A phenylalanine juts from a helix beside a valine-rich strand, marking the binding site on an FAD-binding domain-containing protein from Rotaria sordida. The binder is a 63-residue miniprotein. Every structure and binding outcome described here comes from computation, with no experiment behind it.

Target sequence: MASTASSPFVVVVSGGGPVGLTFSLNLTMMMGKHAKIIIYEGRWFVDQHGITRWQGEEQGNTRRNQVVTLQDHVINQMPSFIQEGLFQKINERVWPTSRNIPIREVEDRLFDLIQPFVRNGQVELIPEQLNEQSKHSIE

Starting binder sequence: MNIVYSKNGYLIINMSFGSEDMALFAIPSKKGRIYVFDVDVTDMTEEDIDKEAEKYEEFVKRQ

In silico complex, binder last:
């Protein structure tokens, strides 16, 4: 069995929307420190305290307000950690009796869920759209 | 989340939220990294998706 001291397998994710964040969460929970995940998202920025956050009106951007119905067959395949994070205290109308949620809330919840993995070094967040000049990669 | 398309050693994984069709193109680089692109493929034909995949494949080749 390989040691956890081995160099991690690097995955670069272009896009931090619900799909990209869900993929990254599943991967980091399955792979642990065997994978290093780097997520590029142009809708983030770094605030005055050095913390990566979603751009809002002050940054000239609008959060996504479209309401979606999360399908049971999709949700039930997620680890319980993600299911609880998506539905914990969004508001009383959404959980436990409703799967209707604004996309911005999905993004916020998934972003919050991934923070422990950012802090432990398994995930890195880059507040840029991935392009030819993107030089950051974990080597 | 369903695998919709697999070609040339990469996968396209479709996932829908509401009226959108979203895909993940997972493309391995020659340096051993995997690049994953979260792409809105709503209203794209199979030809459009193939062209989009080629664009990302070329990007990955230059990394």
């Amino acid at each position: 069995m390989a040691s956890t001291a081995s160099s991690p397998f690097v995955v670069v994710v272009s896009g931090g929307g619900p799909v990209g964040l869900t993929f990254s969460l599943n991967l980091t929970m399955m792979m642990g420190k065997h994978a290093k995940i780097i997520i590029y998202e142009g809708r983030w920025f770094v605030d005055q305290h050095g913390i990566t956050r979603w751009q809002g009106e002050e940054q000239g951007n609008t959060r996504r307000n479209q309401v979606v119905t999360l399908q049971d067959h999709v949700i039930n395949q997620m680890p319980s950690f993600i299911q609880e994070g998506l539905f914990q205290k969004i508001n009383e109308r959404v959980w436990p009796t409703s799967r209707n949620i604004p996309i911005r809330e999905v993004e916020d919840r998934l972003f919050d869920l991934i923070q422990p993995f950012v802090r432990n070094g398994q995930v890195e967040l880059i507040p840029e759209q991935l392009n030819e000049q993107s030089k950051h990669s974990i080597e | 989340m369903n695998i919709v398309y697999s070609k040339n050693g990469y996968l396209i994984i479709n996932m829908s939220f509401g009226s959108e069709d979203m895909a993940l193109f997972a493309i391995p680089s020659k340096k051993g990294r995997i690049y994953v692109f979260d792409v809105d493929v709503t209203d794209m034909t199979e030809e459009d998706i193939d062209k989009e995949a080629e664009k990302y494949e070329e990007f990955v080749k230059r990394q």

The binder's fourth strand pairs with the target's strand through backbone hydrogen bonds to target Val10, Val12 and Ser14. Its second and third strands cover the target helix bearing Pro18, Val19 and that phenylalanine, Phe23, while its own helix meets target Leu130, Asn131 and Glu132. Each step alters the best design so far, called the parent, and is judged against it.

Step 1. Binder Ile34, on the fourth strand, touches target Phe9 and makes backbone hydrogen bonds with target Val10 and Val12. What does I34L do?

Result: The variant ranks higher and becomes the parent. Leucine keeps these contacts and also reaches target Val11. Moving the branch point away from the backbone probably fits the same nonpolar bulk better against the target strand.

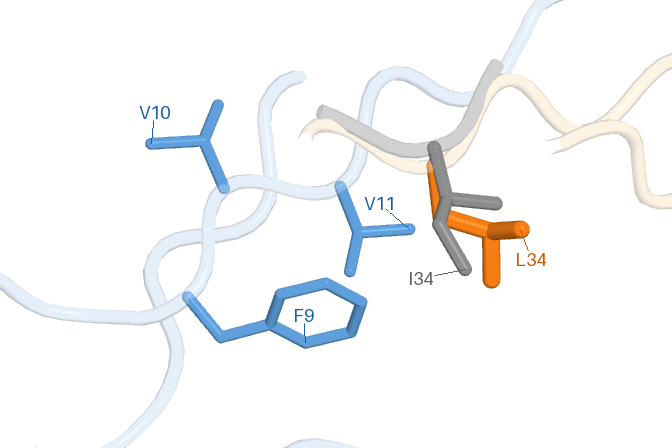
I34L is shown with the old side chain in gray, the new one in orange, and target Phe9, Val10 and Val11 in blue. Throughout, dashed lines are the polar contacts of just the one model drawn; the discussion ignores those that don't recur across predictions.

Step 2. On the third strand, binder Met22 rests against target Val19. How does M22H fare?

Result: The change is favored by the calculation and is carried forward. Histidine still meets target Val19, and binder Phe17 gains contact with target Val106. The shorter, stiffer side chain may help the neighboring phenylalanine settle into its hydrophobic patch.

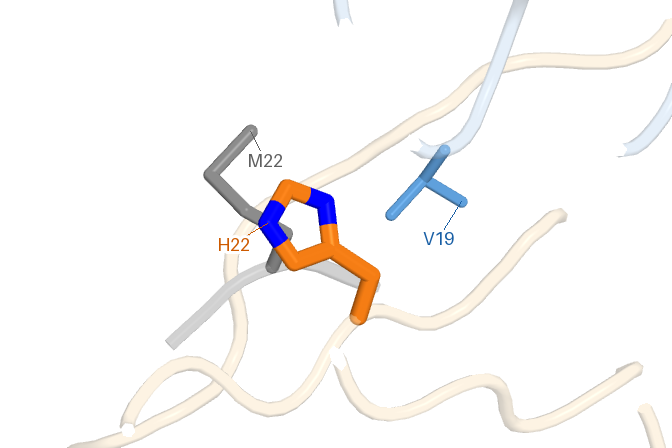
M22H is shown beside target Val19.

Step 3. Binder Asp40 lies on the fourth strand without any lasting target contact. Does removing its charge with D40N matter?

Result: The predicted effect is neutral, and the parent stays. Asparagine makes no lasting contact either, so this parent appears to tolerate the missing charge.

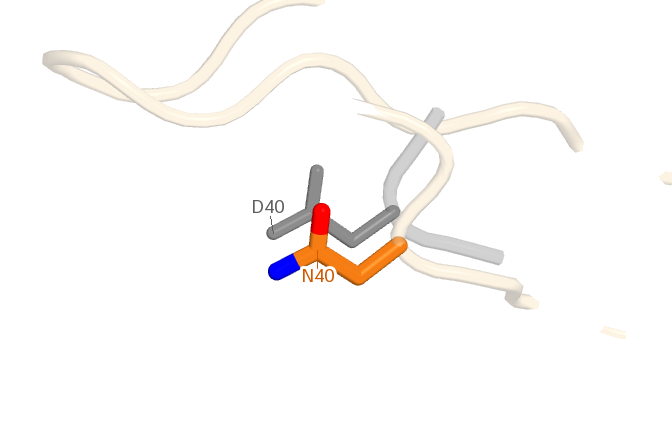
D40N is shown with no target residue near enough to draw.

Step 4. Binder Ser19 sits in a loop and has no regular partner on the target. What follows from S19D?

Result: The variant ranks about level and is not kept. Aspartate also finds no partner, which probably leaves its charge with little to influence.

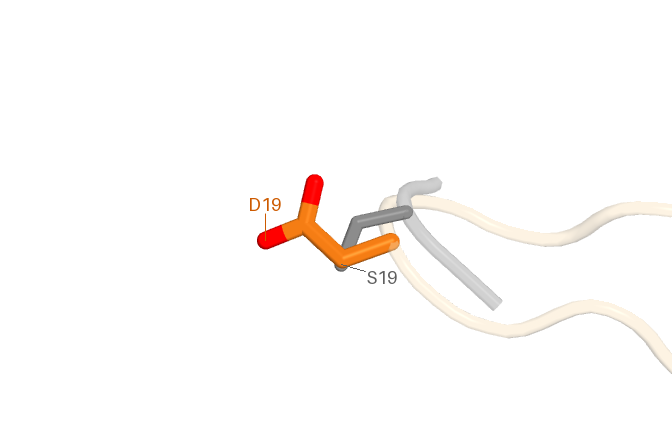
S19D appears without any target residue in drawing range.

Step 5. Binder Ile12, on the second strand, makes no persistent contact with the target. What happens when I12V trims it?

Result: The ranking is essentially unchanged, so isoleucine stays. Valine is likewise out of contact, and the deleted carbon seems unimportant to the interface.

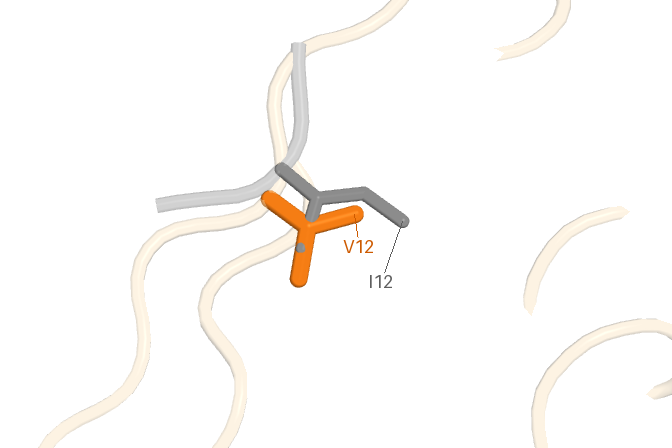
I12V is shown, with the target too distant to draw.

Step 6. Binder Leu24, on the third strand, touches target Val19 and Phe23, while binder Phe37, on the fourth, touches target Ser14 and Leu130. How does L24F+F37Y compare?

Result: The pair brings a predicted loss and is dropped. Both positions keep their partners, and the tyrosine adds a hydrogen bond to target Asn131. However, binder Phe59 and Arg62 lose their hold on target Glu132. Extra bulk may displace the binder helix, though this step cannot separate the two changes.

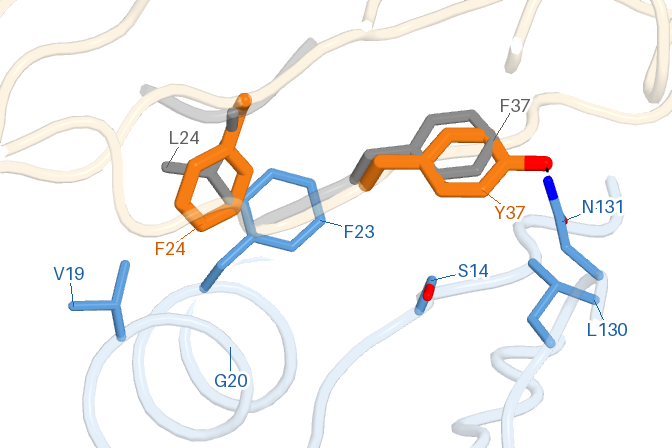
L24F+F37Y is shown among target Ser14, Val19, Gly20, Phe23, Leu130 and Asn131.

Step 7. Binder Val4 belongs to the first strand and does not engage the target. Does V4L make a difference?

Result: The calculation shows no real preference, and the parent stands. The longer leucine still makes no lasting target contact, which probably explains the tie.

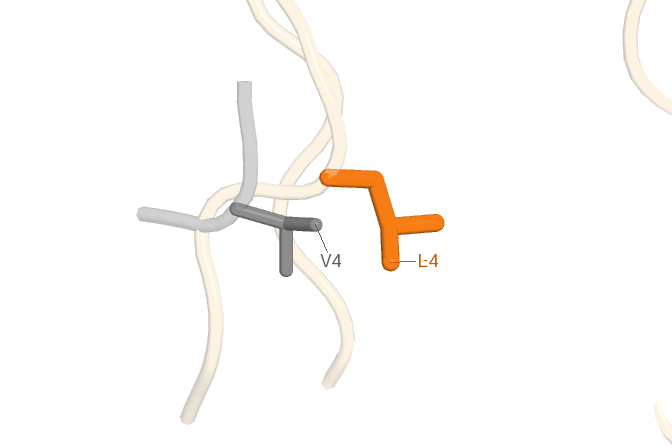
V4L is pictured with no target residue close by.

Step 8. Neither binder Ala26, on the third strand, nor binder Tyr56, on the helix, is in sustained contact with the target. What does A26F+Y56D do?

Result: The predicted effect is positive, and both changes enter the parent. The new Phe26 reaches target Phe23, while Asp56 stays off the interface. Elsewhere, binder Ser19 gains a hydrogen bond to target Gln66, binder Tyr35 meets target Leu130, and binder Met15 leaves target Thr22. Packing between the aromatic rings is a plausible cause, but neither change is tested alone.

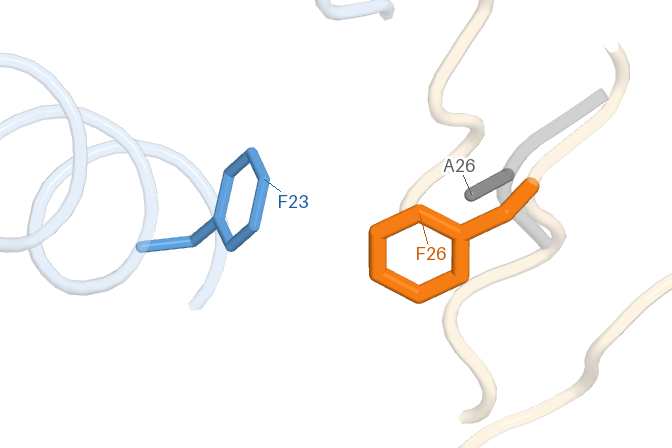
A26F is shown next to target Phe23.

Step 9. Binder Val36, midway along the fourth strand, touches target Val13 and Phe23 and pairs through its backbone with target Val12 and Ser14. What is the effect of V36Y?

Result: The variant ranks far lower and is discarded. Tyrosine keeps the local contacts, but binder Met15 parts from target Val19, and the parent's salt bridge from binder Lys31 to target Glu139 disappears. A large ring wedged between strand and helix probably strains the wider interface.

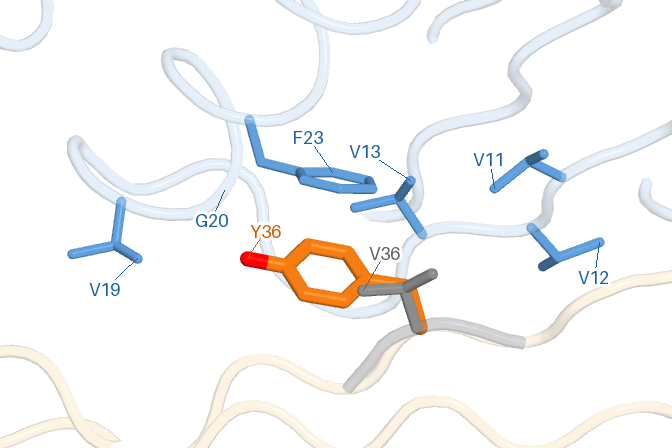
V36Y is shown with target Val11, Val12, Val13, Val19, Gly20 and Phe23.

Step 10. Binder Asp40 still lacks a stable target contact in the present parent. How does D40N fare here?

Result: The predicted loss is large, and aspartate stays. The calculation can no longer place the binder reliably, and the contacts do not explain why. Since the same change is neutral in step 3, its effect seems to depend on the rest of the sequence.

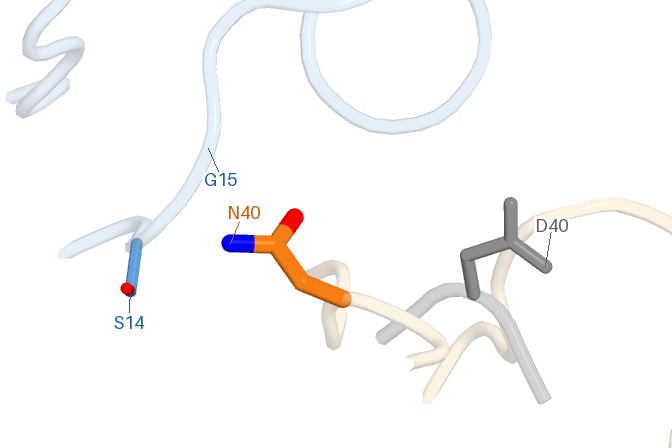
The D40N variant is laid onto the earlier design's pose, near target Ser14 and Gly15.

Step 11. Binder Ser6, on the first strand, has no consistent target partner. What comes of S6Q?

Result: The change is disfavored by the calculation and set aside. Glutamine gains no contact, and the salt bridge between binder Lys31 and target Glu139 is lost. Nothing in the local contacts accounts for this.

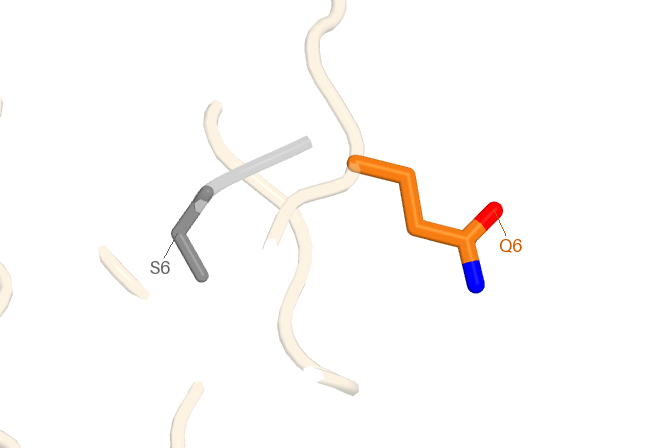
S6Q is shown with the old binder laid onto the new pose and no target residue within drawing range.

Step 12. In its loop, binder Ser19 now forms a hydrogen bond with target Gln66. What does S19D do in this setting?

Result: The two designs rank about equally, so serine remains. Aspartate only grazes target Gln66, suggesting that the hydrogen bond adds little to predicted binding.

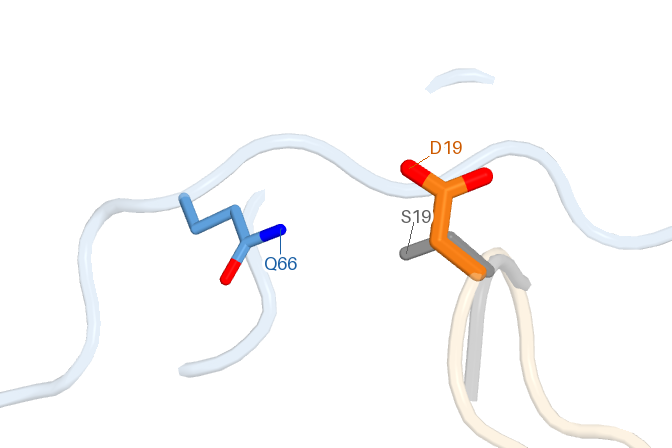
S19D is shown near target Gln66.

Step 13. Binder Asp38, on the fourth strand, pairs with the backbone of target Ser14, touches target Val19 and Gly20, and hydrogen bonds to the latter's backbone. How does D38S rank?

Result: It ranks lower and is not adopted. Serine retains only the strand pairing, and binder Phe59 loses contact with target Glu132. Backbone amides near the start of a helix welcome a negative carboxylate, a role that short, neutral serine probably cannot fill here.

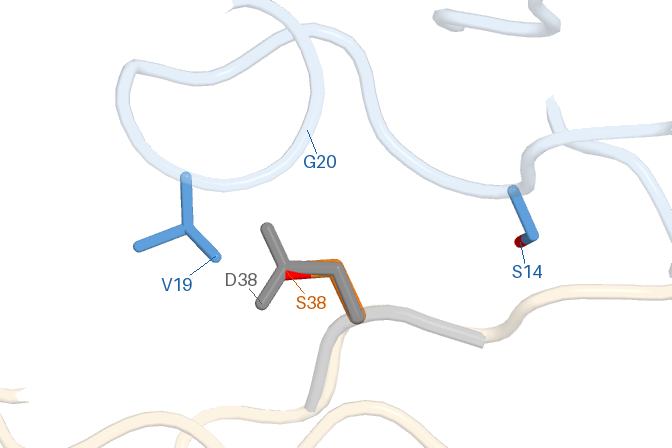
D38S is shown with target Ser14, Val19 and Gly20.

Step 14. The ring of binder Phe37 lies against target Ser14 and Leu130. What happens with F37L?

Result: The predicted effect is negative, and the parent is retained. Leucine touches target Ser14 but misses Leu130. Also gone are the links from binder Met15 to target Val19 and binder Lys31 to target Glu139, along with binder Asp38's hydrogen bond to target Gly20. Leucine seems too small to span the surface that the ring covers.

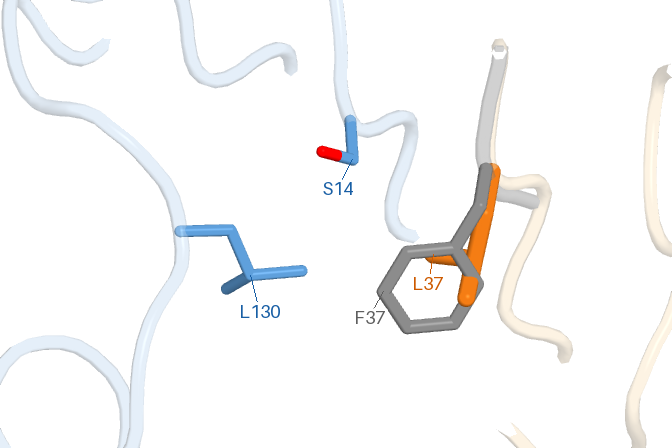
F37L is shown alongside target Ser14 and Leu130.

Step 15. Binder Phe17, on the second strand, nestles among target Pro18, Val68, Leu70, Ile103 and Val106, and binder Phe37 spans target Ser14 and Leu130. What does F17Y+F37I bring?

Result: The calculation disfavors the pair, and neither change is kept. Tyrosine touches target Pro18, Val19 and Leu70 but gives up Val68, Ile103 and Val106, while isoleucine reaches only target Ser14. Binder Lys31 loses its salt bridge, binder Leu34 its contact with target Val11, and binder Asp38 its hydrogen bond to target Gly20. A hydroxyl may be unwelcome in the oily patch, and isoleucine may be too short, but their shares of the loss are unknown.

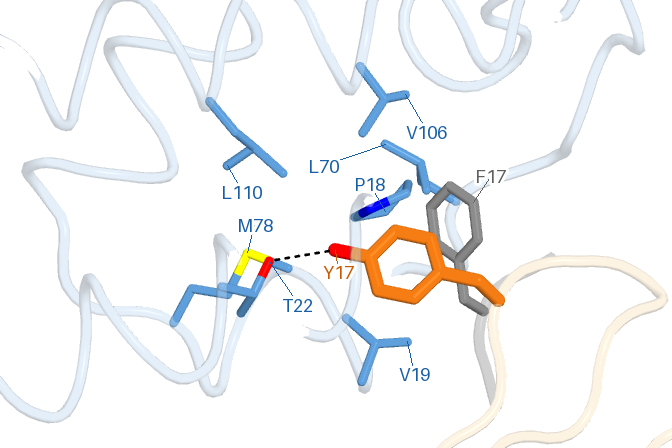
F17Y is shown amid target Pro18, Val19, Thr22, Leu70, Met78, Val106 and Leu110.

Step 16. Binder Leu24 sits against target Val19 and Phe23. What does L24F do by itself?

Result: A predicted loss follows, so leucine stays. Phenylalanine has the same partners, while binder Phe17 picks up target Val19 and binder Ser19 loses its hydrogen bond to target Gln66. The ring may nudge the sheet out of its preferred position. It could also contribute to the loss in step 6, although that parent differs.

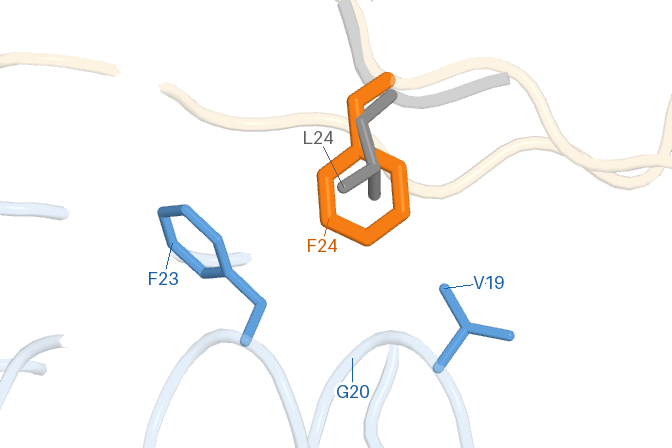
L24F is shown facing target Val19, Gly20 and Phe23.

Step 17. Binder Phe37 contacts target Ser14 and Leu130 with a rigid side chain. How does a flexible one, through F37M, compare?

Result: The variant ranks below the parent and is dropped. Methionine reaches target Leu130 but not Ser14. Binder Lys31 again loses its salt bridge, and binder Leu34 slips from target Val11. Leucine, isoleucine and methionine each cover only part of this site, which suggests that the ring's breadth matters.

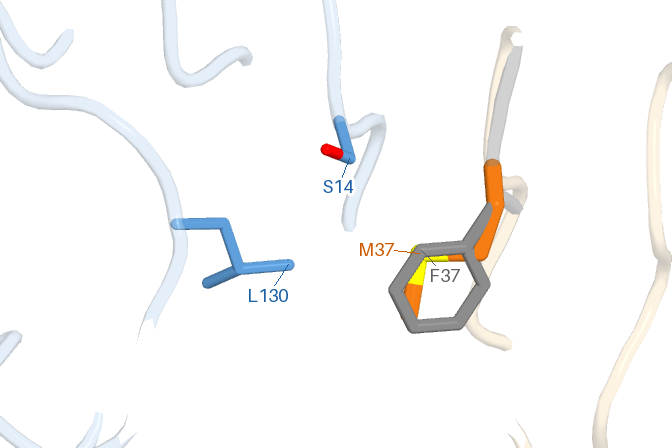
F37M is pictured with target Ser14 and Leu130.

Step 18. Binder Tyr35, on the fourth strand, leans on target Val12 and Leu130. What is the outcome of Y35R?

Result: The change is strongly disfavored by the calculation and is rejected. No dependable model of the complex emerges, so new contacts cannot be assigned. A charge placed against these nonpolar residues, in place of a ring, plausibly disrupts packing along the paired strands.

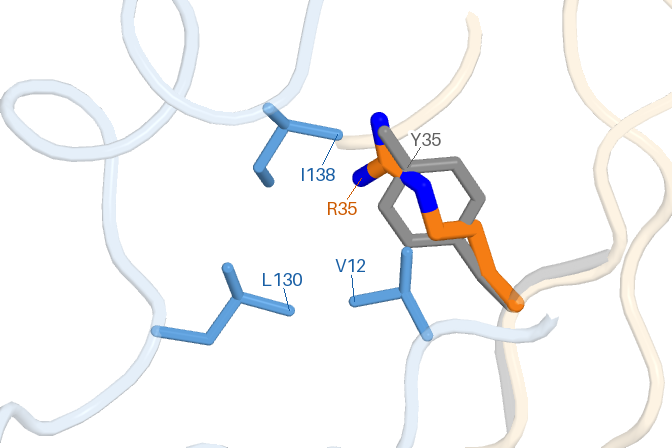
Y35R is shown with target Val12, Leu130 and Ile138.

Step 19. The side chain of binder Val36 meets target Val13 and Phe23. What happens when V36A shortens it?

Result: The predicted effect is negative, and valine stays. Alanine preserves the backbone pairing and touches target Val13, but falls short of target Phe23, and binder Lys31 loses its salt bridge. Together with step 9, this points to a space suited to a side chain of about valine's size.

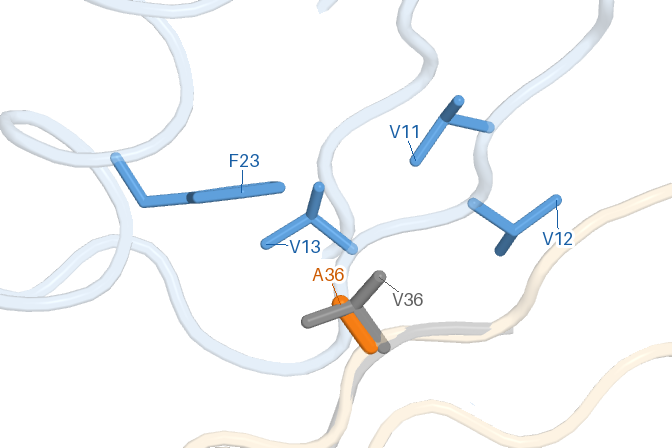
V36A is shown beside target Val11, Val12, Val13 and Phe23.

The best design overall is the parent made in step 8, carrying M22H+A26F+I34L+Y56D. It ranks far higher than the starting binder, and its interface is predicted with confidence.

Final binder sequence: MNIVYSKNGYLIINMSFGSEDHALFFIPSKKGRLYVFDVDVTDMTEEDIDKEAEKDEEFVKRQ

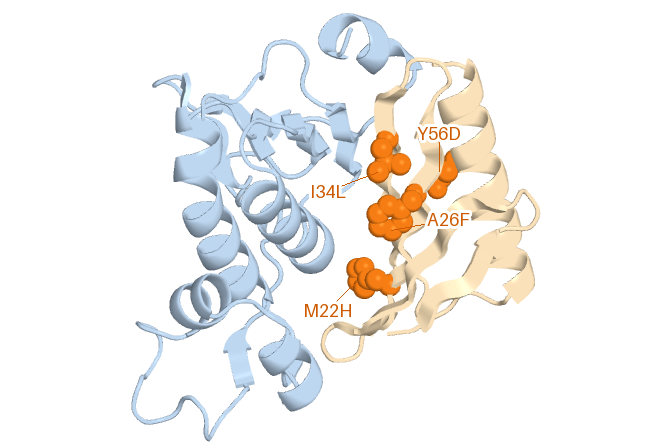
The final complex shows the target in pale blue and the binder in pale orange, with side chains that differ from the start as orange spheres.

The predictions favor a binder that pairs a strand with target Val10, Val12 and Ser14 and lines it with closely fitting, largely nonpolar side chains. On the binder, that means leucine at 34, tyrosine at 35, compact valine at 36 and a broad phenylalanine at 37, followed by aspartate at 38 to meet the backbone of target Gly20. Over the target helix, the preferred binder has Phe17 in the hydrophobic patch, His22 and Leu24 against target Val19, and Phe26 against target Phe23, though Phe26 is supported only in company with Asp56.

The calculations argue against arginine at binder position 35, a much larger or smaller residue at 36, nonaromatic replacements at 37, serine at 38 and a ring at 24. Tyrosine at 17 or 37 is less certain, since each appears only in a pair. Binder positions 4, 12 and 19 tolerate the changes tried, but a lack of contact does not guarantee freedom: in the final binder, the predictions also favor keeping Ser6 and Asp40.